Side-chain replacements in a minibinder against a glycine cleavage system repressor

The starting design was a helical minibinder of 84 residues, modelled against the glycine cleavage system transcriptional repressor from Echinimonadaceae, where it lay across a surface of strands, loops and a neighbouring helix. None of these binders was made or tested, so the structures and the effects on binding are all predictions.

The target, possibly one domain of the full protein: MKTIVISIIGPDRSGIVDEVSTCLIDHHGNWLGSSMSLMAGQFAGIVEASLPEQQLAGLTEQLQLLSNLTIHVADGSTQPQPEQSTLEFVVTANDRPGIVQQVSSCLAKLNINVLLLETECESAAHFGGNLFHARINAALPEQLTAEDVWAALEALSDDLMIDQDIV

The starting binder: SEEERARERLLERLERDHPKIYAFMKRAGFRLRRVPPAVLEEVLEVLDSKEAPEAKRLAVFAVYAYLRGRREAFERLMAEARAQ

The predicted pose of the binder on its target:
């Protein structure tokens, strides 16, 4: 069994997930996990799957035949990862140019690996504009605590807050 | 206690007079029971006296900063809110 990651992007239409999952079943593949979304008329995401190695070429060819989709297949890691502390939290701030870069750079300087990043901009007229939200799942290096992360992010600006279901 | 009753009255006033702001703070998980009544009074003074939505946002972020022990950030945010 070989682990792969399939990336998908294309104009939204019904049946994209069904077509991809059918290709996997036809090649004796297992759908292990995925993250996919519709944004600005494009459906995009990634699928982690496993299948017999001899099926990989056929699967890849069949996936490339799906209409109006751009698909790439990448090798997946099967190596065990060292156990790391993880955090899940939401950053809320005044929406402004560069906020995503500021947050991501802060985390990178701490050697934090971002496992999931979901962002949105919320219209909040009663707050005088838009709020930025980022839901983050992150793996921390040894010795780094959650408080170290909060302090570093809070130093980016006065009007930034973090929600880990506790304030 | 007297402090707890004072806080309760101020939180009731916050919910009554600024329901959208109160709802935002509750949804965001603010532990408002950890905010001293004196701080809640300062925040309510800004919310009651300023019509500008920016002032209200600054006051909300100030409550968060206070709850995190960031006293200087709280003071700067409140000063900016009052200047709106």
């Amino acid at each position: 069994m070989k682990t792969i990651v399939i990336s998908i992007i294309g104009p939204d239409r019904s049946g994209i997930v069904d077509e991809v999952s059918t290709c996997l079943i036809d090649h004796h593949g297992n759908w292990l996990g995925s993250s996919m979304s519709l944004m600005a008329g494009q459906f995009a995401g990634i699928v982690e799957a496993s299948l017999p190695e001899q099926q990989l070429a056929g699967l890849t060819e069949q996936l490339q035949l799906l209409s109006n989709l751009t698909i790439h297949v990448a090798d997946g890691s099967t190596q065990p990862q060292p156990e790391q502390s993880t955090l899940e939290f939401v950053v809320t701030a005044n929406d402004r140019p560069g906020i995503v870069q500021q947050v991501s750079s802060c985390l990178a300087k701490l050697n934090i690996n971002v496992l999931l990043l979901e962002t949105e901009c919320e219209s909040a007229a009663h707050f005088g504009g838009n709020l930025f939200h980022a839901r983050i799942n992150a793996a921390l290096p040894e010795q780094l605590t959650a408080e170290d992360v909060w302090a570093a992010l809070e130093a980016l600006s006065d009007d930034l807050m973090i929600d880990q279901d506790i304030v | 206690s007297e402090e707890e009753r004072a806080r309760e009255r101020l939180l009731e006033r916050l919910e009554r007079d600024h329901p959208k702001i109160y709802a935002f703070m509750k949804r965001a998980g603010f532990r408002l029971r950890r905010v001293p009544p004196a701080v809640l009074e300062e925040v309510l003074e800004v919310l009651d006296s300023k019509e500008a939505p920016e002032a209200k946002r600054l006051a909300v972020f100030a409550v968060y900063a206070y709850l995190r022990g960031r006293r200087e950030a709280f003071e700067r945010l409140m000063a900016e809110a009052r200047a709106q």

The binder's second and fourth helices supplied the hydrophobic centre of the interface. Its Ile21, Phe24, Pro53, Arg57 and Val60 gathered around the target's Phe127, while its Phe24, Phe30, Phe61 and Tyr64 covered the target's Met161. Alongside, the binder's Arg68, Arg70 and Arg76 faced an acidic stretch of the target formed by Glu147, Glu154 and Asp158. Each step made a replacement in the running best, initially this design.

Applied to the starting design, R76M was predicted to disfavor binding strongly. Arg76, on the binder's fifth helix, had formed a salt bridge with the target's Asp158, and with methionine there the binder could no longer be placed reliably. Methionine keeps much of arginine's length but has no charge, which suggests that the charge pairing helped hold this side of the interface. Arg76 stayed.

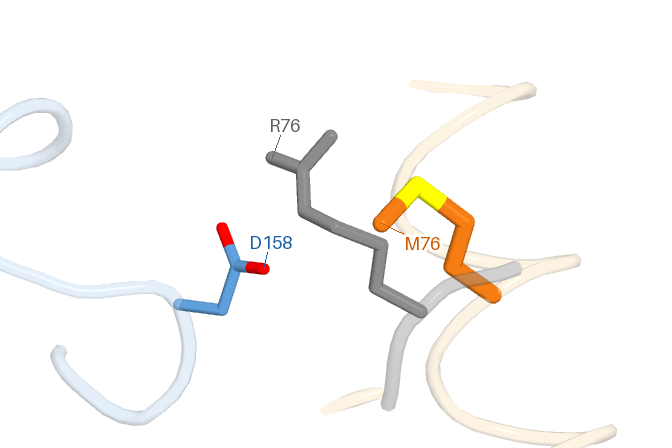
R76M beside the target's Asp158, with the old side chain in gray, the new one in orange and the target in blue. In every panel, a dashed line is a polar contact in that particular model; the text counts only contacts that most of the models share.

With L58K, the binder was predicted to hold the target more tightly. Neither the leucine nor the lysine, on the fourth helix, kept a steady contact with the target, so direct contacts did not explain the gain. Elsewhere, the binder's Phe61 left the target's Leu131, and its Glu80 came near the target's like-charged Asp158, neither an obvious benefit. L58K was carried forward.

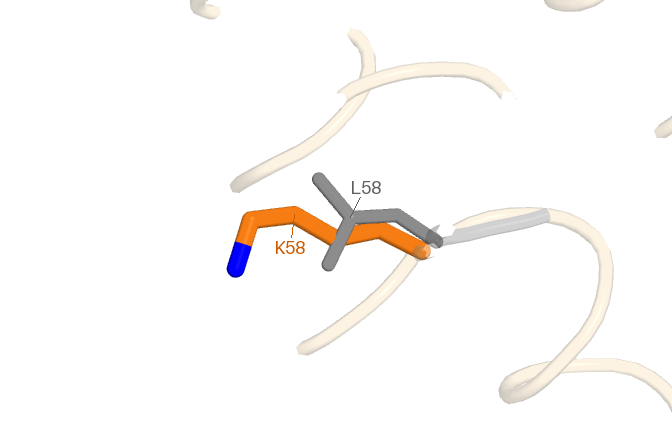
L58K, with no target residue near enough to be drawn.

The predicted binding call for R70K was a loss. From a binder loop, Arg70 had rested against the target's Glu154, hydrogen-bonded to its backbone and formed a salt bridge with Asp158. Lysine made only a salt bridge with Glu154, and new contacts elsewhere did not compensate. Since the charge was unchanged, the likely difference was arginine's broad guanidinium group, which can engage several partners at once. Arg70 was retained.

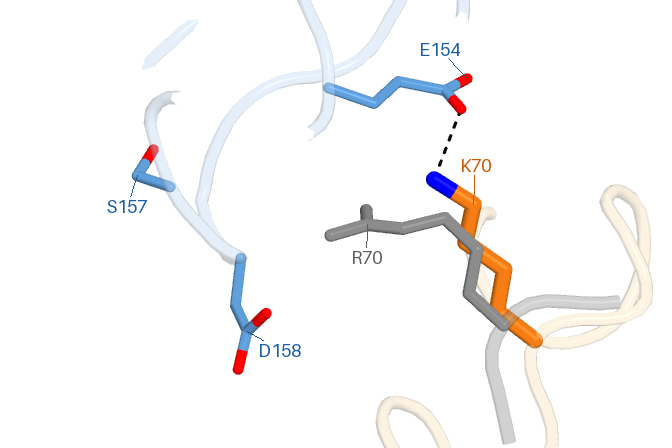
R70K with the target's Glu154, Ser157 and Asp158.

The next step was F61I, which badly hurt predicted binding. Phe61, on the binder's fourth helix, had lain against the target's Asp159, Leu160 and Met161, and the isoleucine variant gave no trustworthy arrangement of the complex. A shorter, beta-branched side chain probably could not cover the surface that the flat ring had reached. The phenylalanine stayed.

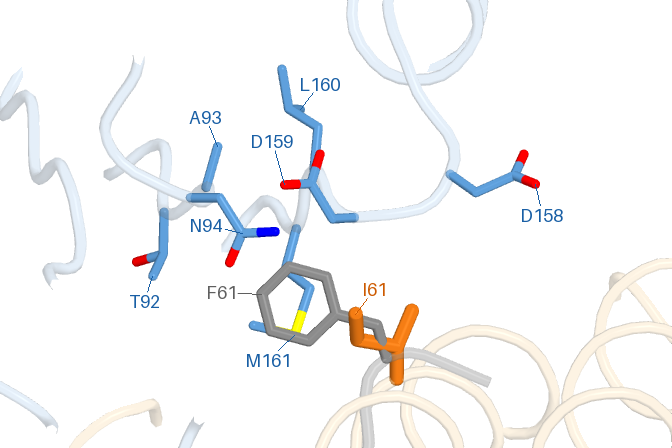
F61I among the target's Thr92, Ala93, Asn94 and Asp158 through Met161.

Applied to the running best, L77V was computed to be about neutral for binding. Leucine and valine at this position on the fifth helix both leaned on the target's Asp158, so the extra reach of leucine seemed to add little. The replacement was not adopted.

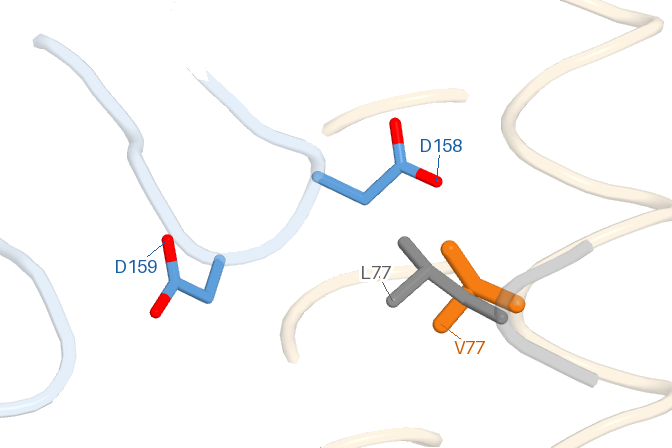
L77V near the target's Asp158 and Asp159.

With G29H, the binder was expected to grip the target much more tightly. Gly29, in a binder loop, had made no lasting contact. Histidine hydrogen-bonded to the target's Asp163 and packed against both Asp163 and Asp165. Its ring can donate a hydrogen bond to a carboxylate while also offering a flat packing surface, and it plausibly helped by extending the interface onto an unused acidic patch. G29H joined L58K in the running best.

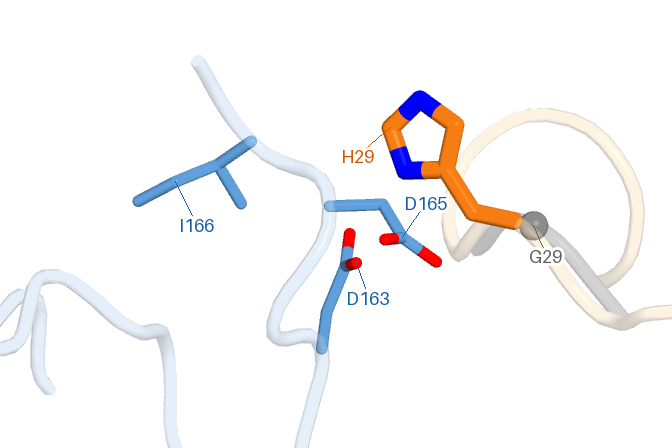
G29H with the target's Asp163, Asp165 and Ile166.

For Y64Q, the computed call was a loss. Tyr64, on the binder's fourth helix, had packed against the target's Glu154, Met161 and Ile162, with hydrogen bonds to Glu154 and the Ile162 backbone. Glutamine kept the backbone bond and the contact with Met161 but gave up the rest, and the binder's Arg68 also stopped packing against Glu154. A flexible amide apparently could do only part of the work of a ring bearing a hydroxyl. Tyr64 was kept.

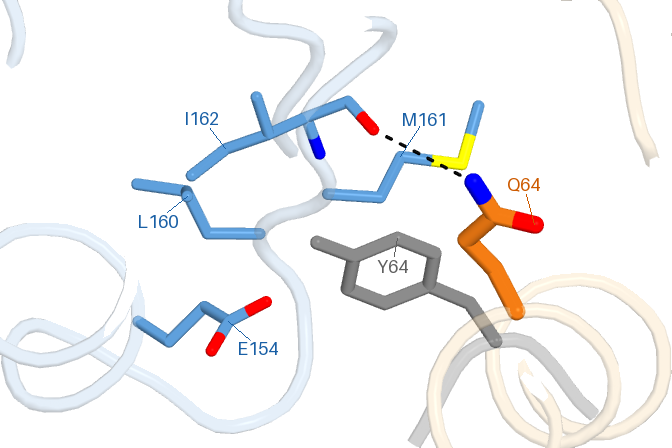
Y64Q with the target's Glu154, Leu160, Met161 and Ile162.

Then came F30R, which hurt binding in the model. The binder's loop residue Phe30 had rested on the target's Met161, whereas arginine formed a salt bridge with Asp163 and lay against Asp165. The neighbouring binder residue, His29, lost its hold on those same aspartates and met Met161 instead. The arginine seemed to have displaced the histidine from its partners, so an attractive charge pair came at a net cost. It was set aside.

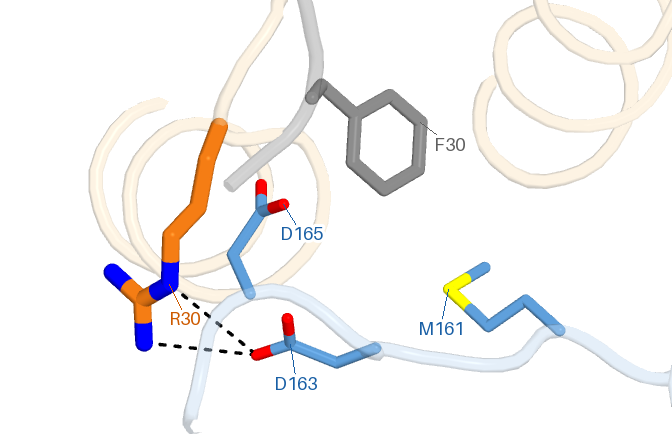
F30R with the target's Met161, Asp163 and Asp165.

Introduced into the running best, V60W was predicted to be roughly binding-neutral. Val60, on the binder's fourth helix, had touched only the target's Phe127, while tryptophan also reached Thr92, Leu131 and Met161. Around it, the binder's Lys56 and Arg57 gained contacts, but its Lys20, Phe24 and Pro53 lost their packing against the target's His126, Met161 and Gly128, respectively. The bulky ring appeared to redistribute contacts without improving the overall fit, and valine stayed.

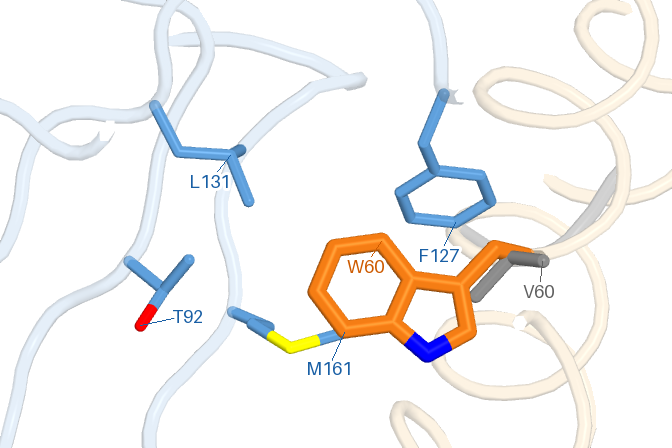
V60W among the target's Thr92, Phe127, Leu131 and Met161.

With F30L, the modelled binder held the target more tightly. Leucine only grazed the target's Met161, where phenylalanine had packed against it, but the binder's Phe24 and Phe61 both gained contact with the target's Thr92. Perhaps a smaller hydrophobic residue in the loop let those rings settle better, though the evidence was indirect. The running best now carried L58K, G29H and F30L.

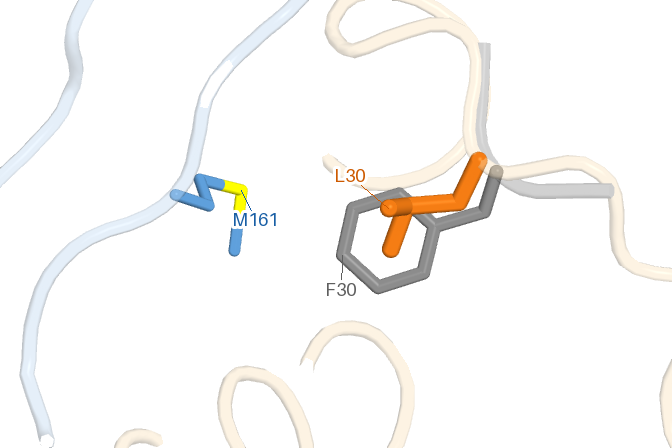
F30L beside the target's Met161.

The call on H29D was a predicted loss. The binder's loop gave up the histidine's hydrogen bond to the target's Asp163 and its packing against Asp163 and Asp165, and instead presented a negative charge close to Asp163. Contacts also shifted around the binder's Pro53 and Arg57, but lost interactions combined with repulsion offered the simplest reading. His29 remained.

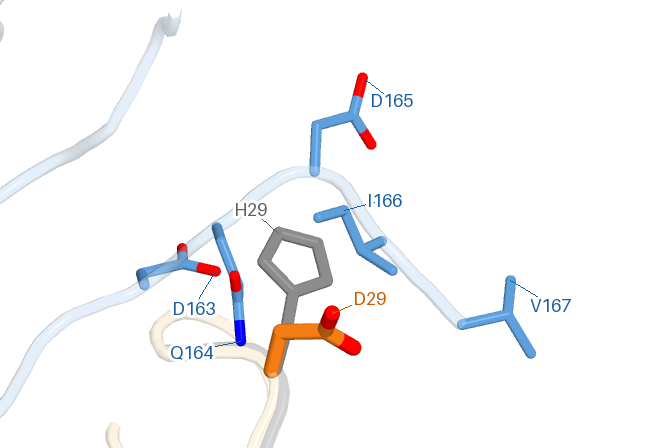
H29D alongside the target's Asp163 through Val167.

The following step, Y64F, hurt predicted binding. The ring still lay against the target's Met161 and Ile162, but the hydrogen bonds to Glu154 and the Ile162 backbone were gone, as was the packing against Glu154. This replacement removed only the hydroxyl. Taken with Y64Q, it suggested that the position needed both aromatic bulk and a polar tip, and tyrosine was kept.

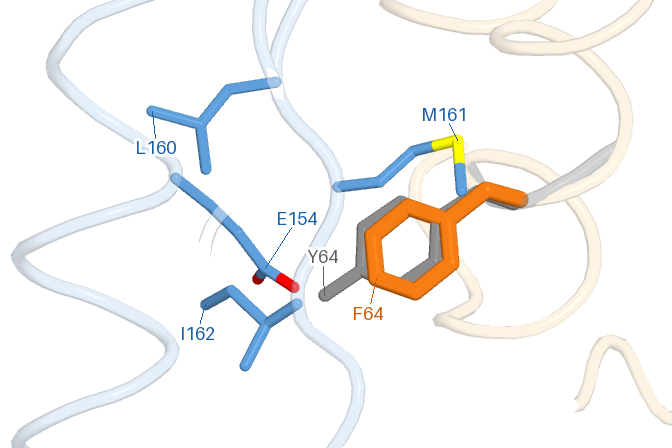
Y64F with the target's Glu154, Leu160, Met161 and Ile162.

Applied to the running best, K58R came out about neutral for predicted binding. By this stage the binder's Lys58 had acquired a salt bridge with the target's Asp159, a residue that arginine merely brushed. That the bridge could go at no evident cost hinted that it contributed little. Lysine stayed.

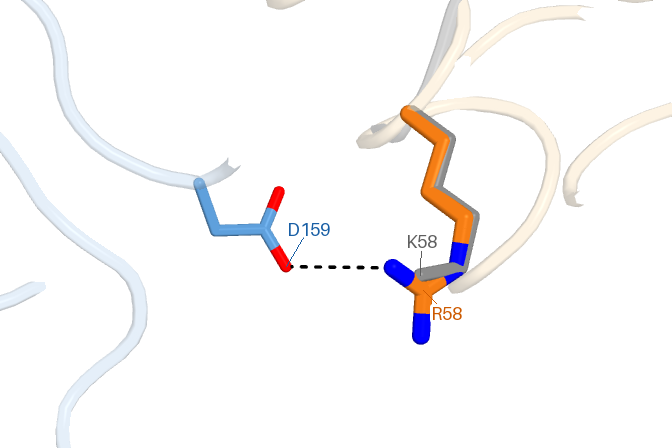
K58R near the target's Asp159.

With H29G, a return to the original loop residue, the binder was predicted to hold the target more loosely. Glycine scarcely reached the target's Asp163, and the histidine's hydrogen bond and packing disappeared. The binder's Arg57 also rearranged, losing a salt bridge with the target's Asp159 while gaining other contacts. Because glycine brings no repelling charge, the result supported a real contribution from the histidine side chain, which was retained.

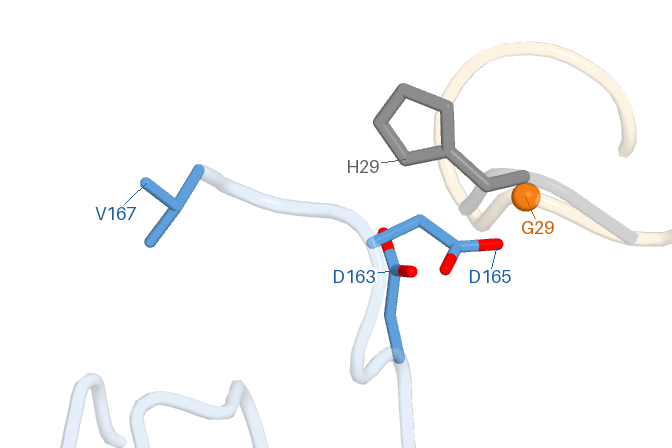
H29G with the target's Asp163, Asp165 and Val167.

The computed binding call for R68H was a loss. Arg68, on the binder's fourth helix, had formed salt bridges with the target's Glu147 and Glu154 and lain against Trp150 and Glu154. Histidine made only glancing contact with Glu154 and Gln164. Being shorter and mostly uncharged at neutral pH, it presumably could neither span the glutamates nor balance their charge. Arg68 stayed.

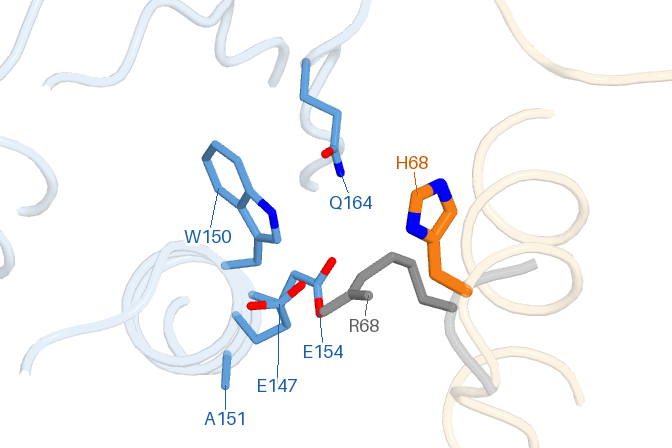
R68H with the target's Glu147, Trp150, Ala151, Glu154 and Gln164.

Next was K58N, which left predicted binding essentially unchanged. Asparagine made no persistent contact, and the target's Asp159 lost its salt bridges to both Lys58 and Arg57 of the binder. With lysine, arginine and asparagine faring alike, the earlier gain at position 58 may have come from exchanging leucine for a polar residue, more than from any particular charge pair. The running best kept lysine.

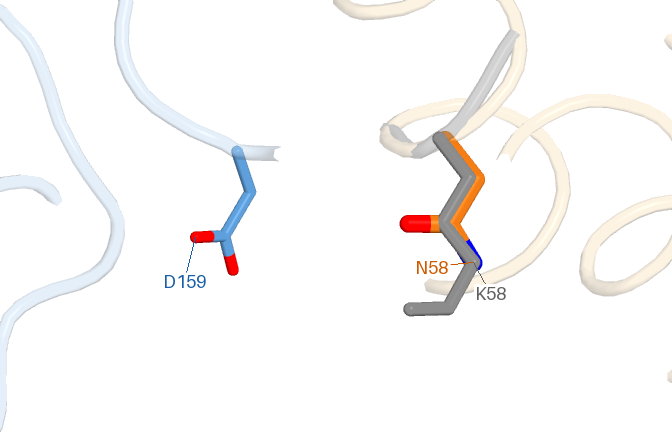
K58N near the target's Asp159.

Applied to the running best, L30E was predicted to disfavor binding heavily. Leucine's light touch on the target's Met161 gave way to a glutamate with no stable partner, and the binder's His29 lost its hydrogen bond and packing at the target's Asp163 and Asp165. The acidic patch probably repelled the new carboxylate and unsettled the loop. As with F30R, a charge at this position coincided with the histidine losing those partners. Leu30 was kept.

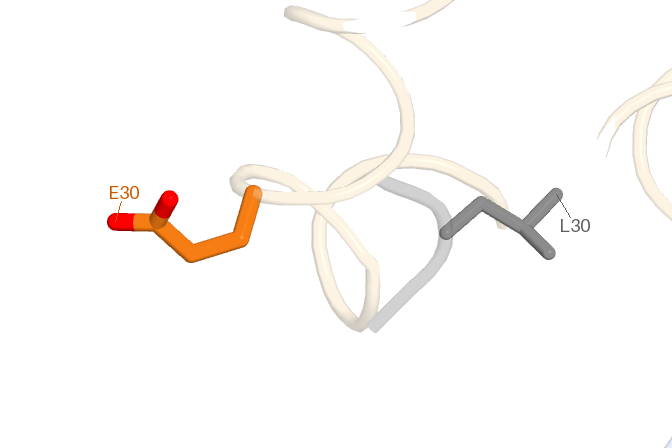
L30E, with the old binder laid onto the new pose and no target residue near enough to be drawn.

The best design overall carried G29H, F30L and L58K. It was predicted to bind far better than the starting design, and its interface was modelled with confidence.

Its sequence: SEEERARERLLERLERDHPKIYAFMKRAHLRLRRVPPAVLEEVLEVLDSKEAPEAKRKAVFAVYAYLRGRREAFERLMAEARAQ

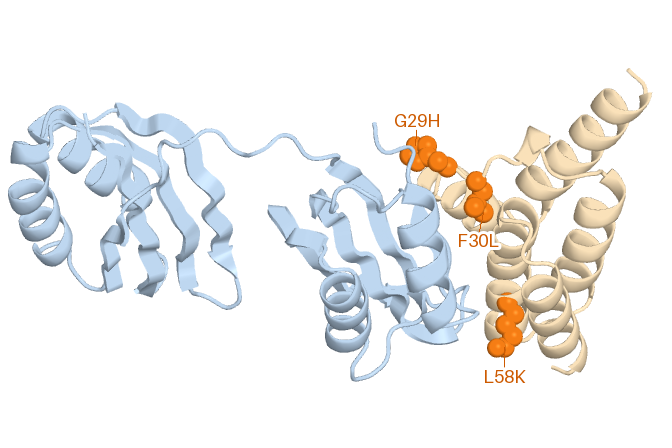
The whole final complex, with the target in pale blue, the binder in pale orange and the side chains that differ from the start as orange spheres.

Against this target, the predictions favored a hydrophobic centre over its Phe127 and Met161, bordered by side chains suited to its acidic residues. In the centre, that meant the binder's aromatic Phe61, and Tyr64 with both ring and hydroxyl. The binder's Phe24 and Arg57 also made broad contact, though they were never varied. At the border, the predictions favored arginines at binder positions 68, 70 and 76, facing the target's Glu147, Glu154 and Asp158, and histidine at 29, facing Asp163 and Asp165. Position 30 did best with leucine, and position 58 with a polar side chain, while more bulk at 60 or less at 77 made little difference. The changes to avoid, in these models, were shortening or neutralizing those arginines, removing the ring at 61 or either feature of Tyr64, placing an acid or glycine at 29, and putting a charge of either sign at 30.